The target is a NadR/Ttd14 AAA domain-containing protein, shown as the chain modelled here, which may be one domain of it: MSFVINLIGGPGAGKSTTAAGVFFLLKLLNVRCELVTEFAKELTYDENWSDLKRQLYVTAEQERRQRRLVGKVDFIVTDSPLLLGVAYVSDGRERHAVEQSARSLFNSYNNLNFIIERVKPYQPYGRKQTEEEARAIDQRLFDDVFARESLIPIRGDETAAKTVLQVLSNMGLLPELYDTYGTPN
The binder is a 66-residue helical minibinder, and the design everything starts from is: MKKRIRRLIRIGMDIYTIADNYERAVEKGNPREARLFRRLLRRFGLEPSDVREIKKEYRKLIRELR

Co-folded model of the target and the binder:
Amino acid sequence: MSFVINLIGGPGAGKSTTAAGVFFLLKLLNVRCELVTEFAKELTYDENWSDLKRQLYVTAEQERRQRRLVGKVDFIVTDSPLLLGVAYVSDGRERHAVEQSARSLFNSYNNLNFIIERVKPYQPYGRKQTEEEARAIDQRLFDDVFARESLIPIRGDETAAKTVLQVLSNMGLLPELYDTYGTPN
Amino acid sequence: MKKRIRRLIRIGMDIYTIADNYERAVEKGNPREARLFRRLLRRFGLEPSDVREIKKEYRKLIRELR
Repeated sequence: MSFVINLIGGPGAGKSTTAAGVFFLLKLLNVRCELVTEFAKELTYDENWSDLKRQLYVTAEQERRQRRLVGKVDFIVTDSPLLLGVAYVSDGRERHAVEQSARSLFNSYNNLNFIIERVKPYQPYGRKQTEEEARAIDQRLFDDVFARESLIPIRGDETAAKTVLQVLSNMGLLPELYDTYGTPN
Repeated sequence: MKKRIRRLIRIGMDIYTIADNYERAVEKGNPREARLFRRLLRRFGLEPSDVREIKKEYRKLIRELR
């Protein structure tokens, strides 16, 4: 059985940094885990705008990368939950097809969903979105895309990854190593 | 202050997440997963019969924060 740790947030909220931090901390604890990074970012660096617009394709490849790990690790850590792409699709016919497929795939996993509260100043360098657009995506994720999902809020700052680990420990999902790191004796 | 409120929500969200995953495991017809989440509920002194009330309390808390 594998859990998917989903880090959820709009651009610049701290998803990738938090995912890397969670992966790092789990590895230090000898927990079986893998990091699944954002496929769409590869297309961006390749300047492959035509494929990036094909959200069904992007979702399918993201899911393939995630599915291959199920049953082989205890945790799959990702900054690109399968539902994320729904926030970027225009309303209408394409949204219905993308959303129906993405929800079916997402619901086939054991998800632990962490939604990141944007607390640091927005860093506009190297980003397509304005701060207003990034916050609008945050709101759409919370109010629409993930509205039916259980969400655990975390602060989008340097404490985020440790907070995720604390939540996993509180749930009883980490080995006895928790007593070494989290509980004073 | 403000951090005290966030902590209370996070603690309740841990329990809600376990309860929601239990319900989803039952809906999928996966008894191994359902037994796992039942075990996790029991760490908090809760049973599958509490899931409905847990989800009700979560929704109440979310409404109060919005």

Nothing here has been tested at the bench: the structures and the binding effects alike are computational predictions.

The site on the target is a mixed surface. Its greasy side chains include M1, F3, L112, I152, P153, V167, M171 and L173. Among them run polar stretches: N107 and S108 at the end of a helix, Y109 and N110 in the loop that follows, and a second loop from A147 to L151 that carries the acidic E149. In the starting model, the binder meets this surface mostly with its second and third helices. Helix 2 runs past the E149 loop and the asparagines, with R24 hydrogen-bonded to N107 and salt-bridged to E149. Helix 3 lays L36 and F37 near M1 and F3. From here on, "the template" means the best design so far, and each variant is built on it.

The first variant is F37V. In the template, F37 sits on helix 3 and rests its ring against the target's F3 and N110. Against the template, F37V likely loses on binding, and by a wide margin, so F37 stays. The model no longer settles on a clear placement for the binder, so there are no new contacts to read. A plausible reason is that valine is smaller and has no aromatic ring to cover F3.

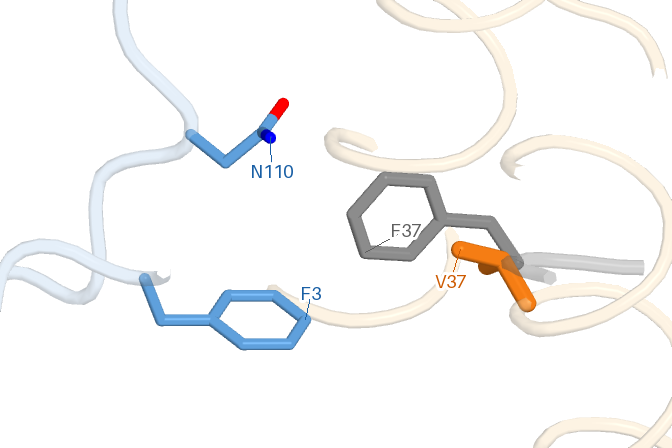
Close-up of F37V with the target's F3 and N110; the old side chain is gray, the new one orange and the target's residues blue. These views use one predicted model apiece and draw its polar contacts as dashes; a bond that most other predictions lack is treated as absent in the text.

Next comes Y16S, on helix 2, where the template's tyrosine lies against the target's S150. Binding of this binder to the target, given Y16S, is predicted to rise, and S16 becomes part of the template. The serine hydrogen-bonds to S150 through both its side chain and its backbone. Nearby, D20 gains a hydrogen bond to the backbone of S150, though it now sits close to the like-charged E149, and R24 gives up its bond to the backbone of R148. The likely gain is that a small polar residue suits S150 better than a bulky ring does.

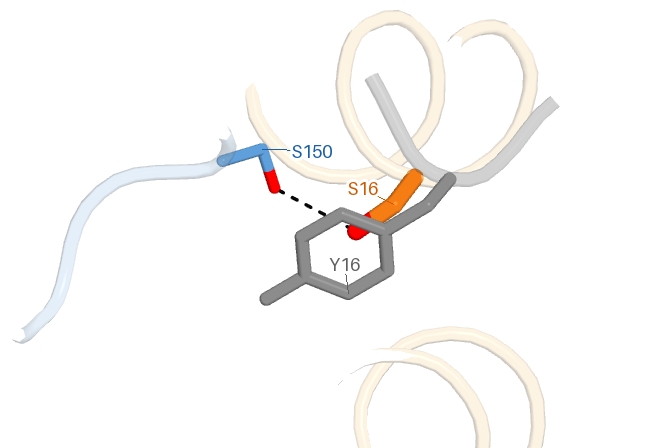
Close-up of Y16S with the target's S150.

The next variant joins two mutations, T17H/L40K. On helix 2, T17 touches the target's L112 and M171; on helix 3, L40 leans on L173. If you make T17H/L40K in this binder, binding to the target is predicted to go down sharply, and the template is unchanged. No reliable pose emerges. Both mutations bring a larger or charged polar group to a largely greasy surface, which may be the trouble, but the pair cannot show which one matters more.

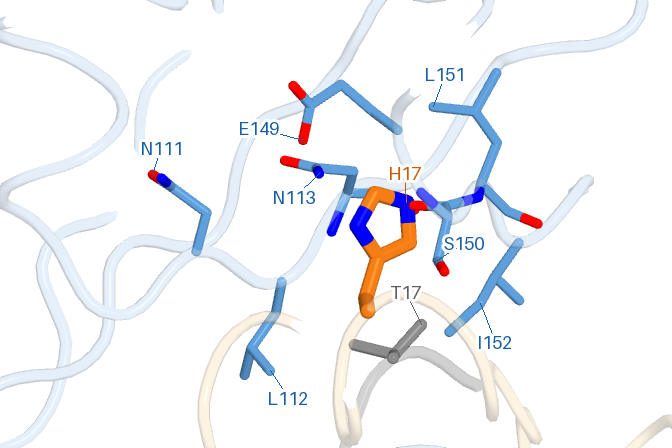
Close-up of T17H, laid onto the earlier design's pose, with the target's N111, L112, N113, E149, S150, L151 and I152.

R24Q changes a single residue on helix 2. The template's arginine hydrogen-bonds to the target's N107 and forms a salt bridge with E149. With R24Q evaluated, this binder is predicted to bind far more weakly than the template, so R24 is kept. The complex loses its well-defined pose. Glutamine is still polar but carries no charge, so the lost attraction to the acidic E149 is the likeliest cause.

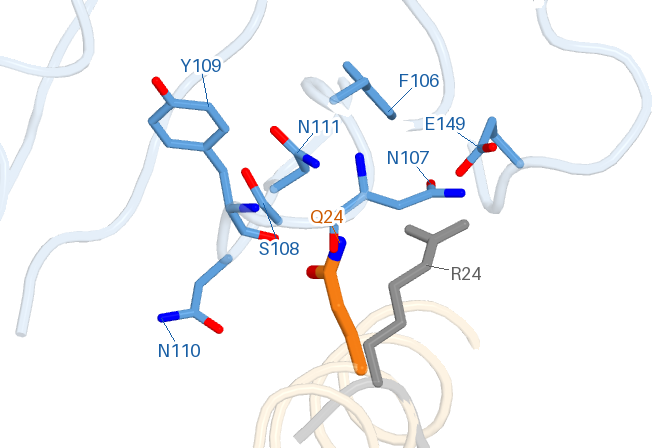
Close-up of R24Q, laid onto the earlier design's pose, with the target's F106, N107, S108, Y109, N110, N111 and E149.

F37Y returns to helix 3, where the template's phenylalanine now touches M1 as well as F3 and N110. Against the template, F37Y likely ties on binding, and F37 remains in place. Y37 keeps all three neighbors and adds a hydrogen bond to N110, while the binder's N21 loses its own contact with N110. The ring is preserved, which probably explains why little changes; the extra bond brings no clear predicted benefit.

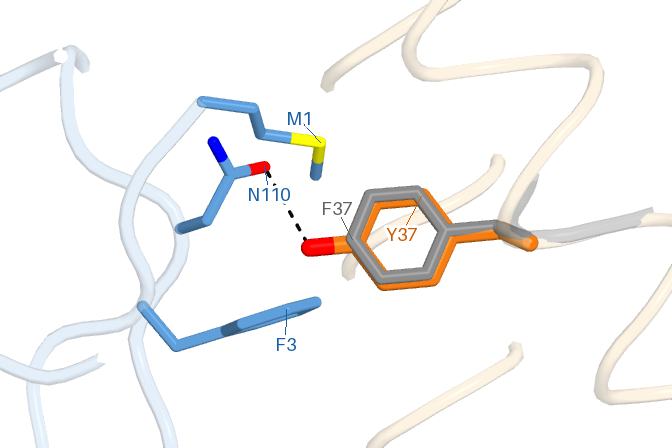
Close-up of F37Y with the target's M1, F3 and N110.

K28R/L36F changes both helices at once. K28, on helix 2, touches the target's S108 and hydrogen-bonds to its backbone; L36, on helix 3, rests on M1 and F3. Binding of this binder to the target, given K28R/L36F, is predicted to rise, and both mutations carry forward. R28 now hydrogen-bonds to N110 and to the backbones of N107 and Y109, while still touching S108. F36 keeps M1 and F3 and reaches L173, as L40 gives up its contact there and R43 leaves M171 and G172. More hydrogen bonds and a larger greasy surface could each help, but the two are not separated.

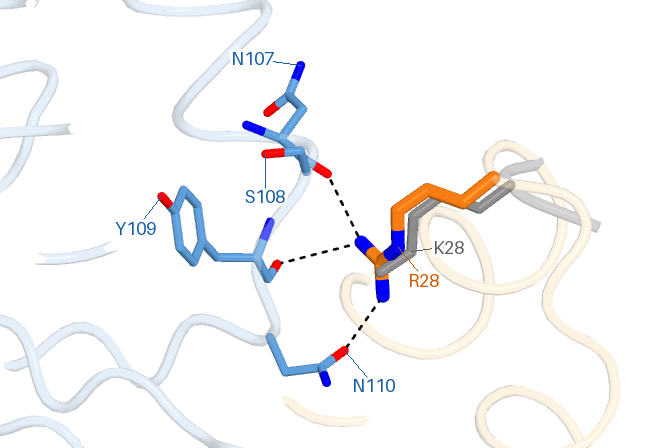
Close-up of K28R with the target's N107, S108, Y109 and N110.

D14F/E33H follows. D14, on helix 2, is an acid lying against the target's greasy M171; E33, on helix 3, touches M1 and hydrogen-bonds to N110. If you make D14F/E33H in this binder, binding to the target is predicted to go up, and the template takes on both. F14 spreads over I152, V167, N170 and M171, whereas H33 keeps the same two partners E33 had. T17 loses M171, and R10 loses a hydrogen bond to the backbone of P153. The contacts point to the aromatic ring replacing a charge in a greasy pocket, though the pair leaves the credit unproven.

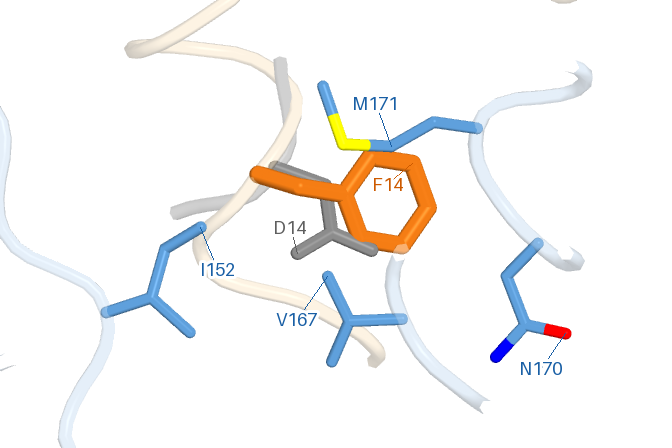
Close-up of D14F with the target's I152, V167, N170 and M171.

F37M tests helix 3 again, at the phenylalanine that touches M1, F3 and N110. With F37M evaluated, this binder is predicted to bind far more weakly than the template, which keeps F37. M37 still touches the same three residues, so the contact list alone does not account for so large a drop. Elsewhere R28 loses its bond to the backbone of Y109, while R10 regains one to the backbone of P153 and L40 returns to L173. Methionine is greasy but not aromatic, so the missing ring is a reasonable suspect.

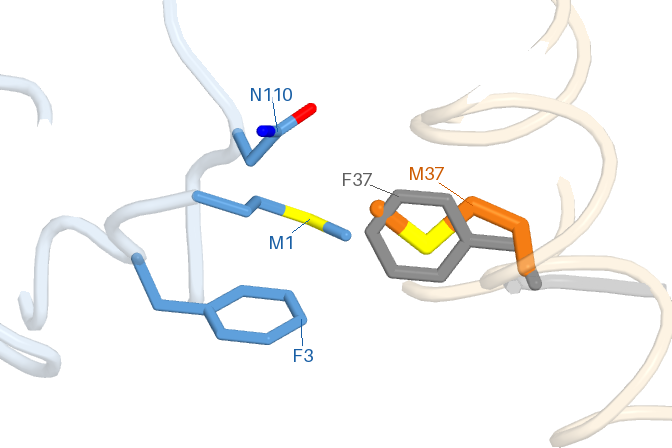
Close-up of F37M with the target's M1, F3 and N110.

M13V/R43F alters one residue on each of the two main helices. M13 sits against the target's I152 and P153, and R43 lies along Y178. Against the template, M13V/R43F likely loses on binding, and neither mutation is adopted. V13 keeps I152 but no longer reaches P153, and F43 finds no lasting partner on the target. R10 does gain a hydrogen bond to the backbone of P153. The shorter valine and the lost contact with Y178 may both contribute, and this variant cannot apportion the blame.

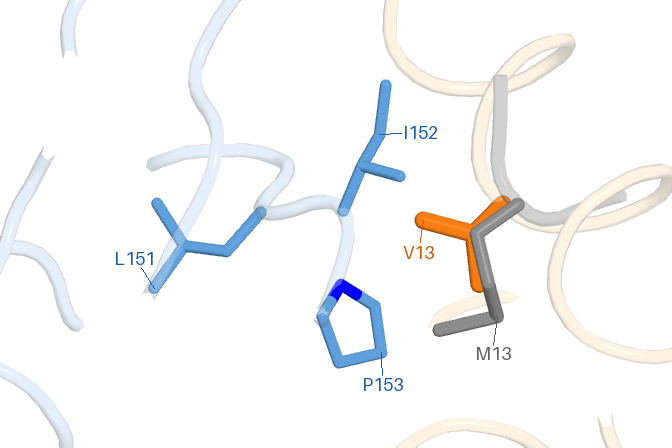
Close-up of M13V with the target's L151, I152 and P153.

S16Y/R24Y puts tyrosine at two positions on helix 2. S16 makes its side-chain and backbone hydrogen bonds to S150, and R24 touches and hydrogen-bonds to N107 while pairing with E149. Binding of this binder to the target, given S16Y/R24Y, is predicted to drop steeply, so the serine and arginine stay. The model finds no dependable pose. Tyrosine cannot replace arginine's positive charge beside E149, a likely part of the loss, though the change at 16 may add to it.

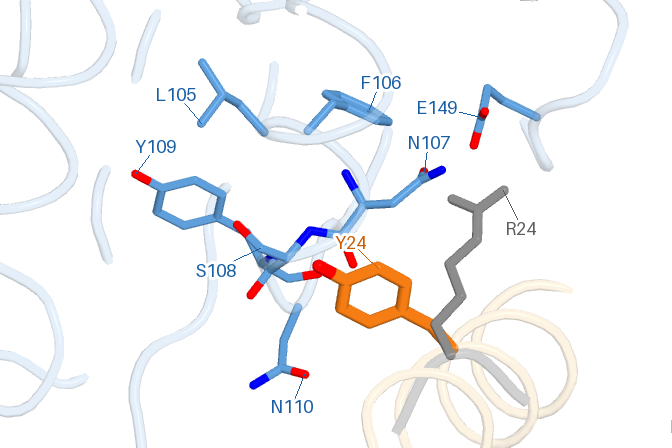
Close-up of R24Y, laid onto the earlier design's pose, with the target's L105, F106, N107, S108, Y109, N110 and E149.

R39L/R43M removes two positive charges from helix 3. R39 has no lasting contact with the target, while R43 lies along Y178. If you make R39L/R43M in this binder, binding to the target is predicted to go down by a large amount, and both arginines remain. L39 is as unengaged as R39 was, and M43 loses Y178; R10 picks up a contact with T163. The lost contact at 43 is the visible change, but it seems small for such a fall, and the contacts do not fully explain it.

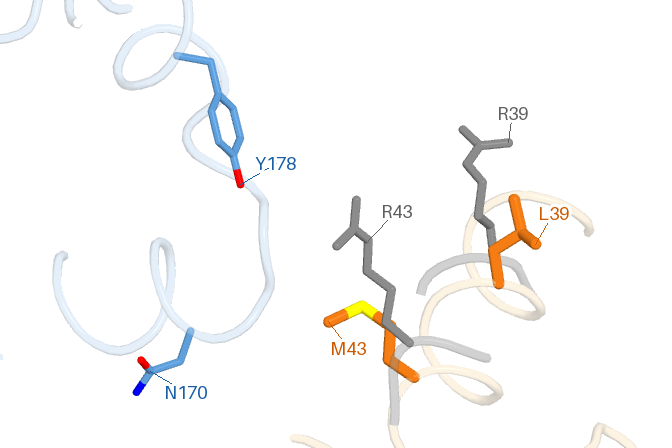
Close-up of R39L and R43M with the target's N170 and Y178.

M13H/R24N is a pair on helix 2. M13 covers I152 and P153, and R24 has its contacts with N107 and its salt bridge to E149. With M13H/R24N evaluated, this binder is predicted to bind more weakly than the template, which does not change. H13 still touches I152 and P153 and adds a hydrogen bond to the backbone of L151, whereas N24 has only a marginal contact with N107. Farther off, R43 gains a bond to the backbone of M171, while Y58 loses one to the backbone of E149 and I62 leaves F142. Losing the charge that faced E149 is the clearest likely cost, though H13 is not cleared.

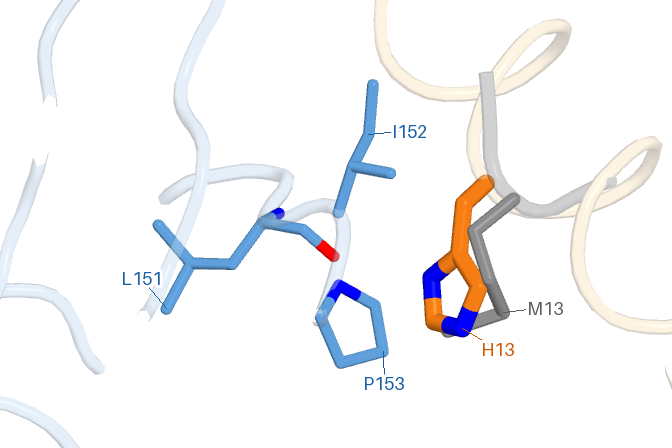
Close-up of M13H with the target's L151, I152 and P153.

F14L/R39L pairs a buried-looking position with an idle one. F14, on helix 2, covers I152, V167, N170 and M171; R39, on helix 3, has no steady partner. Against the template, F14L/R39L likely ties on binding, and the template keeps F14 and R39. L14 holds I152, V167 and M171 but lets go of N170, and L39 stays unengaged. R10 gains T163 and I18 loses M171. Leucine is also greasy, which probably lets it serve here nearly as well as phenylalanine.

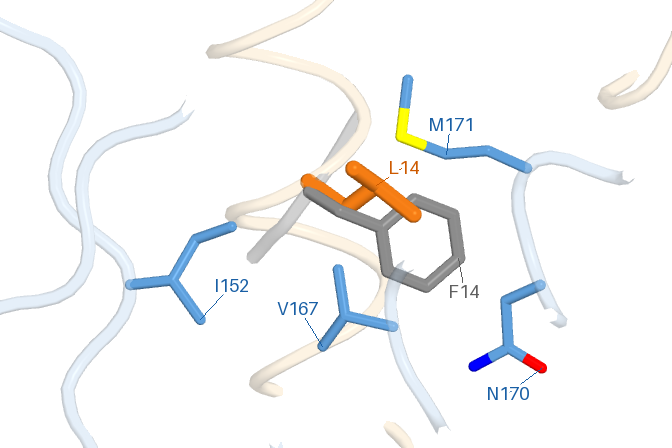
Close-up of F14L with the target's I152, V167, N170 and M171.

F36H/L40M changes two neighbors on helix 3. F36 rests on M1, F3 and L173, while L40 makes only marginal contact with M171, G172 and L173. Binding of this binder to the target, given F36H/L40M, is predicted to drop heavily, so F36 and L40 stay. The binder shifts on the target: H36 leaves its greasy partners for G172 and a hydrogen bond to the backbone of M171, and M40 now touches M171. Swapping a greasy ring for a more polar one beside M1 and F3 is a likely factor, but the joint change and the moved pose blur the cause.

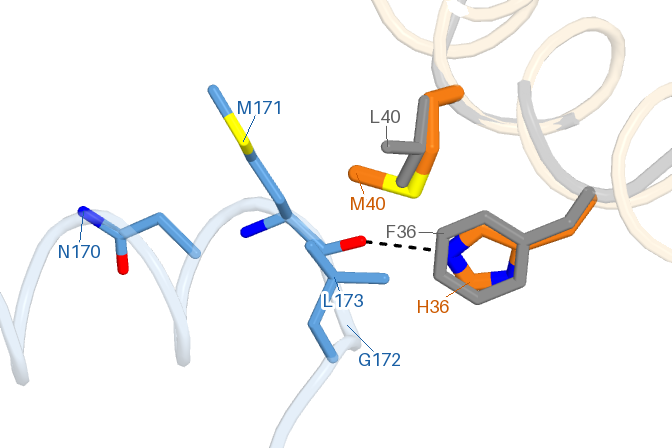
Close-up of F36H and L40M, with the old binder laid onto the new pose, and the target's N170, M171, G172 and L173.

D20F/R24F replaces both charged residues that face the E149 loop from helix 2. D20 hydrogen-bonds to the side chain and backbone of S150 despite sitting near the like-charged E149; R24 bonds to N107 and pairs with E149. If you make D20F/R24F in this binder, binding to the target is predicted to go down severely, and the template holds. No trustworthy pose results. Phenylalanine can neither hydrogen-bond through its side chain nor offset E149's charge, so the two losses probably compound, though their shares are unknown.

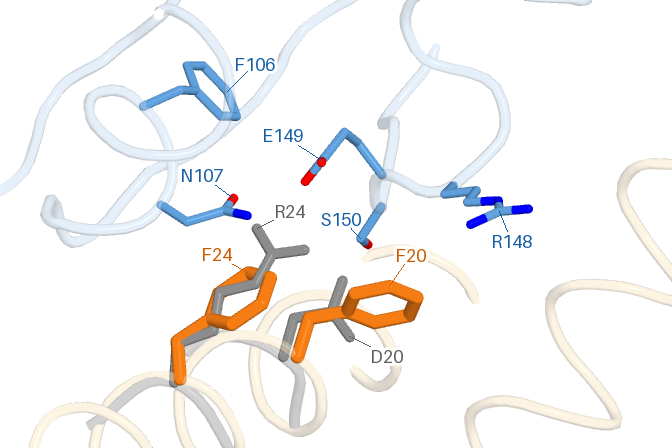
Close-up of D20F and R24F with the target's F106, N107, R148, E149 and S150.

T17V/F36Y makes two modest changes in shape. T17, on helix 2, touches L112, and F36, on helix 3, covers M1, F3 and L173. With T17V/F36Y evaluated, this binder is predicted to bind about as strongly as the template, which keeps T17 and F36. V17 touches L112, S150, I152 and M171, and Y36 holds the same three residues as before. Valine fits greasy surroundings and tyrosine keeps the ring, so a level result is reasonable, although the added contacts at 17 yield no clear gain.

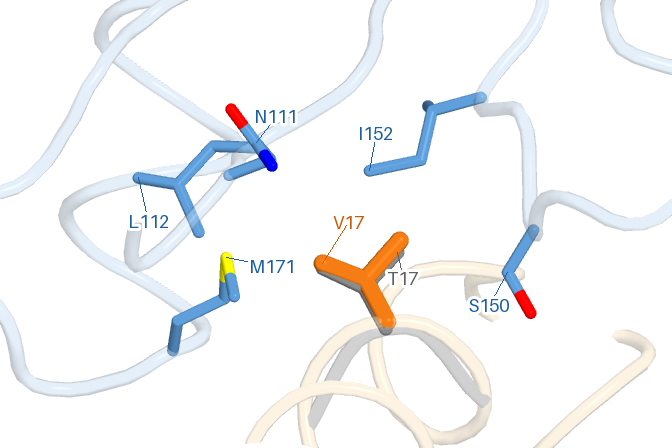
Close-up of T17V with the target's N111, L112, S150, I152 and M171.

R24L/R43F takes an arginine from each main helix. R24 bonds to N107 and pairs with E149; R43 lies along Y178. Against the template, R24L/R43F likely loses on binding by a wide margin, and both arginines are retained. The modelled complex has no clear pose. Leucine offers neither charge nor hydrogen bonds through its side chain, which probably hurts beside E149, while the part played by R43F stays open.

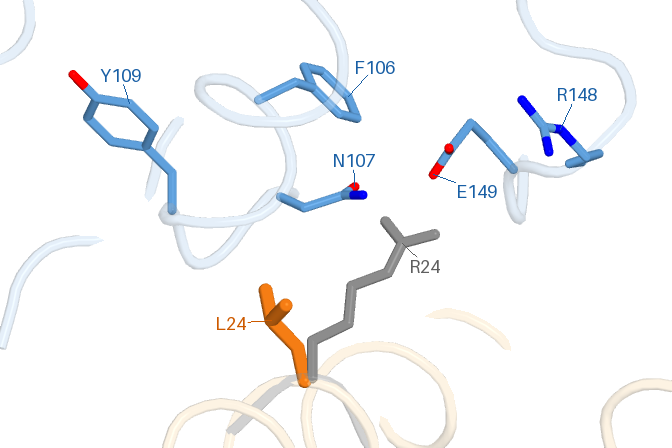
Close-up of R24L, laid onto the earlier design's pose, with the target's F106, N107, Y109, R148 and E149.

M13L changes helix 2 alone, at the methionine resting on I152 and P153. Binding of this binder to the target, given M13L, is predicted to stay about level, and M13 is kept. L13 holds P153 but loses I152. Around it, R10 gains T163 and a hydrogen bond to the backbone of P153, and I62 reaches P153. Leucine is similarly greasy, and these neighboring contacts may make up for the one it drops.

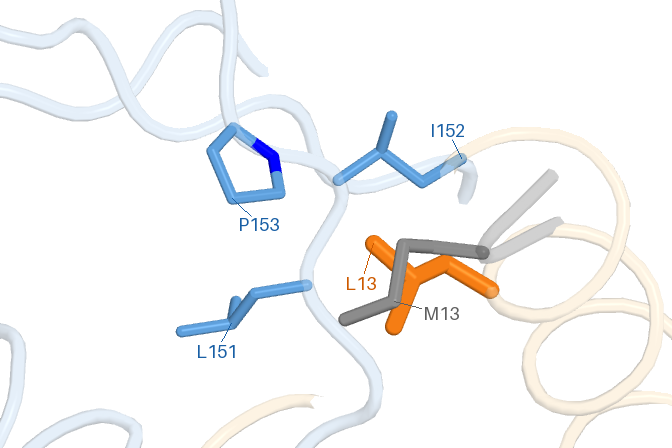
Close-up of M13L with the target's L151, I152 and P153.

The overall best is therefore the template that carries Y16S, K28R/L36F and D14F/E33H, predicted to bind far more strongly than the starting design: MKKRIRRLIRIGMFISTIADNYERAVERGNPRHARFFRRLLRRFGLEPSDVREIKKEYRKLIRELR

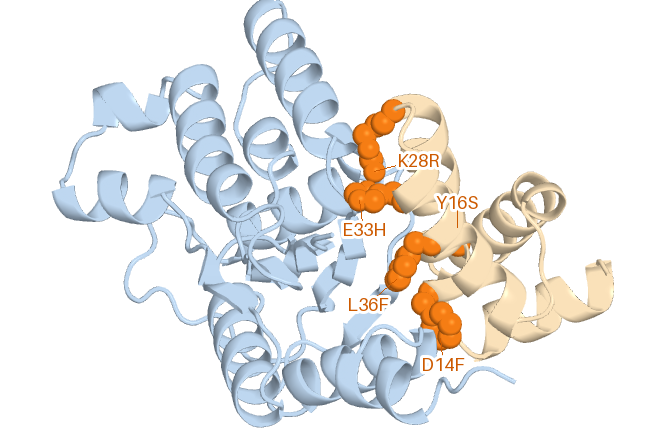
The whole final complex, with the target pale blue, the binder pale orange, and the side chains that differ from the start shown as orange spheres.

What this target wants, as far as the predictions go, is a binder that matches its mixed surface patch by patch. Facing E149 and N107, they favor arginine at 24. Every replacement tried there, whether polar, aromatic or greasy, comes with a predicted loss, and R24Q shows it alone. Beside S150, they favor a small polar serine at 16 over tyrosine. D20 also hydrogen-bonds to S150 and seems worth keeping, though it was only changed together with R24.

Near M1 and F3, the predictions favor an aromatic ring at 37: tyrosine holds level, while valine and methionine each fall far on their own. Position 36 also appears to suit a ring, with phenylalanine and tyrosine faring well and histidine poorly, but always in company with another mutation. Over I152, V167 and M171, a greasy side chain at 14 looks better than an acid, and phenylalanine and leucine seem interchangeable. At 13, methionine and leucine come out alike, whereas valine and histidine appear only in weaker pairs.

Arginine at 28 and histidine at 33 belong to the best design, yet their separate value is unproven. R43 deserves caution: every variant that replaces it is predicted to weaken binding, always alongside another mutation, while R39L is tolerated when paired with F14L. The predictions therefore advise against removing the charge opposite E149, losing the ring at 37, or placing polar or charged groups against the greasy patches without a clear partner for them.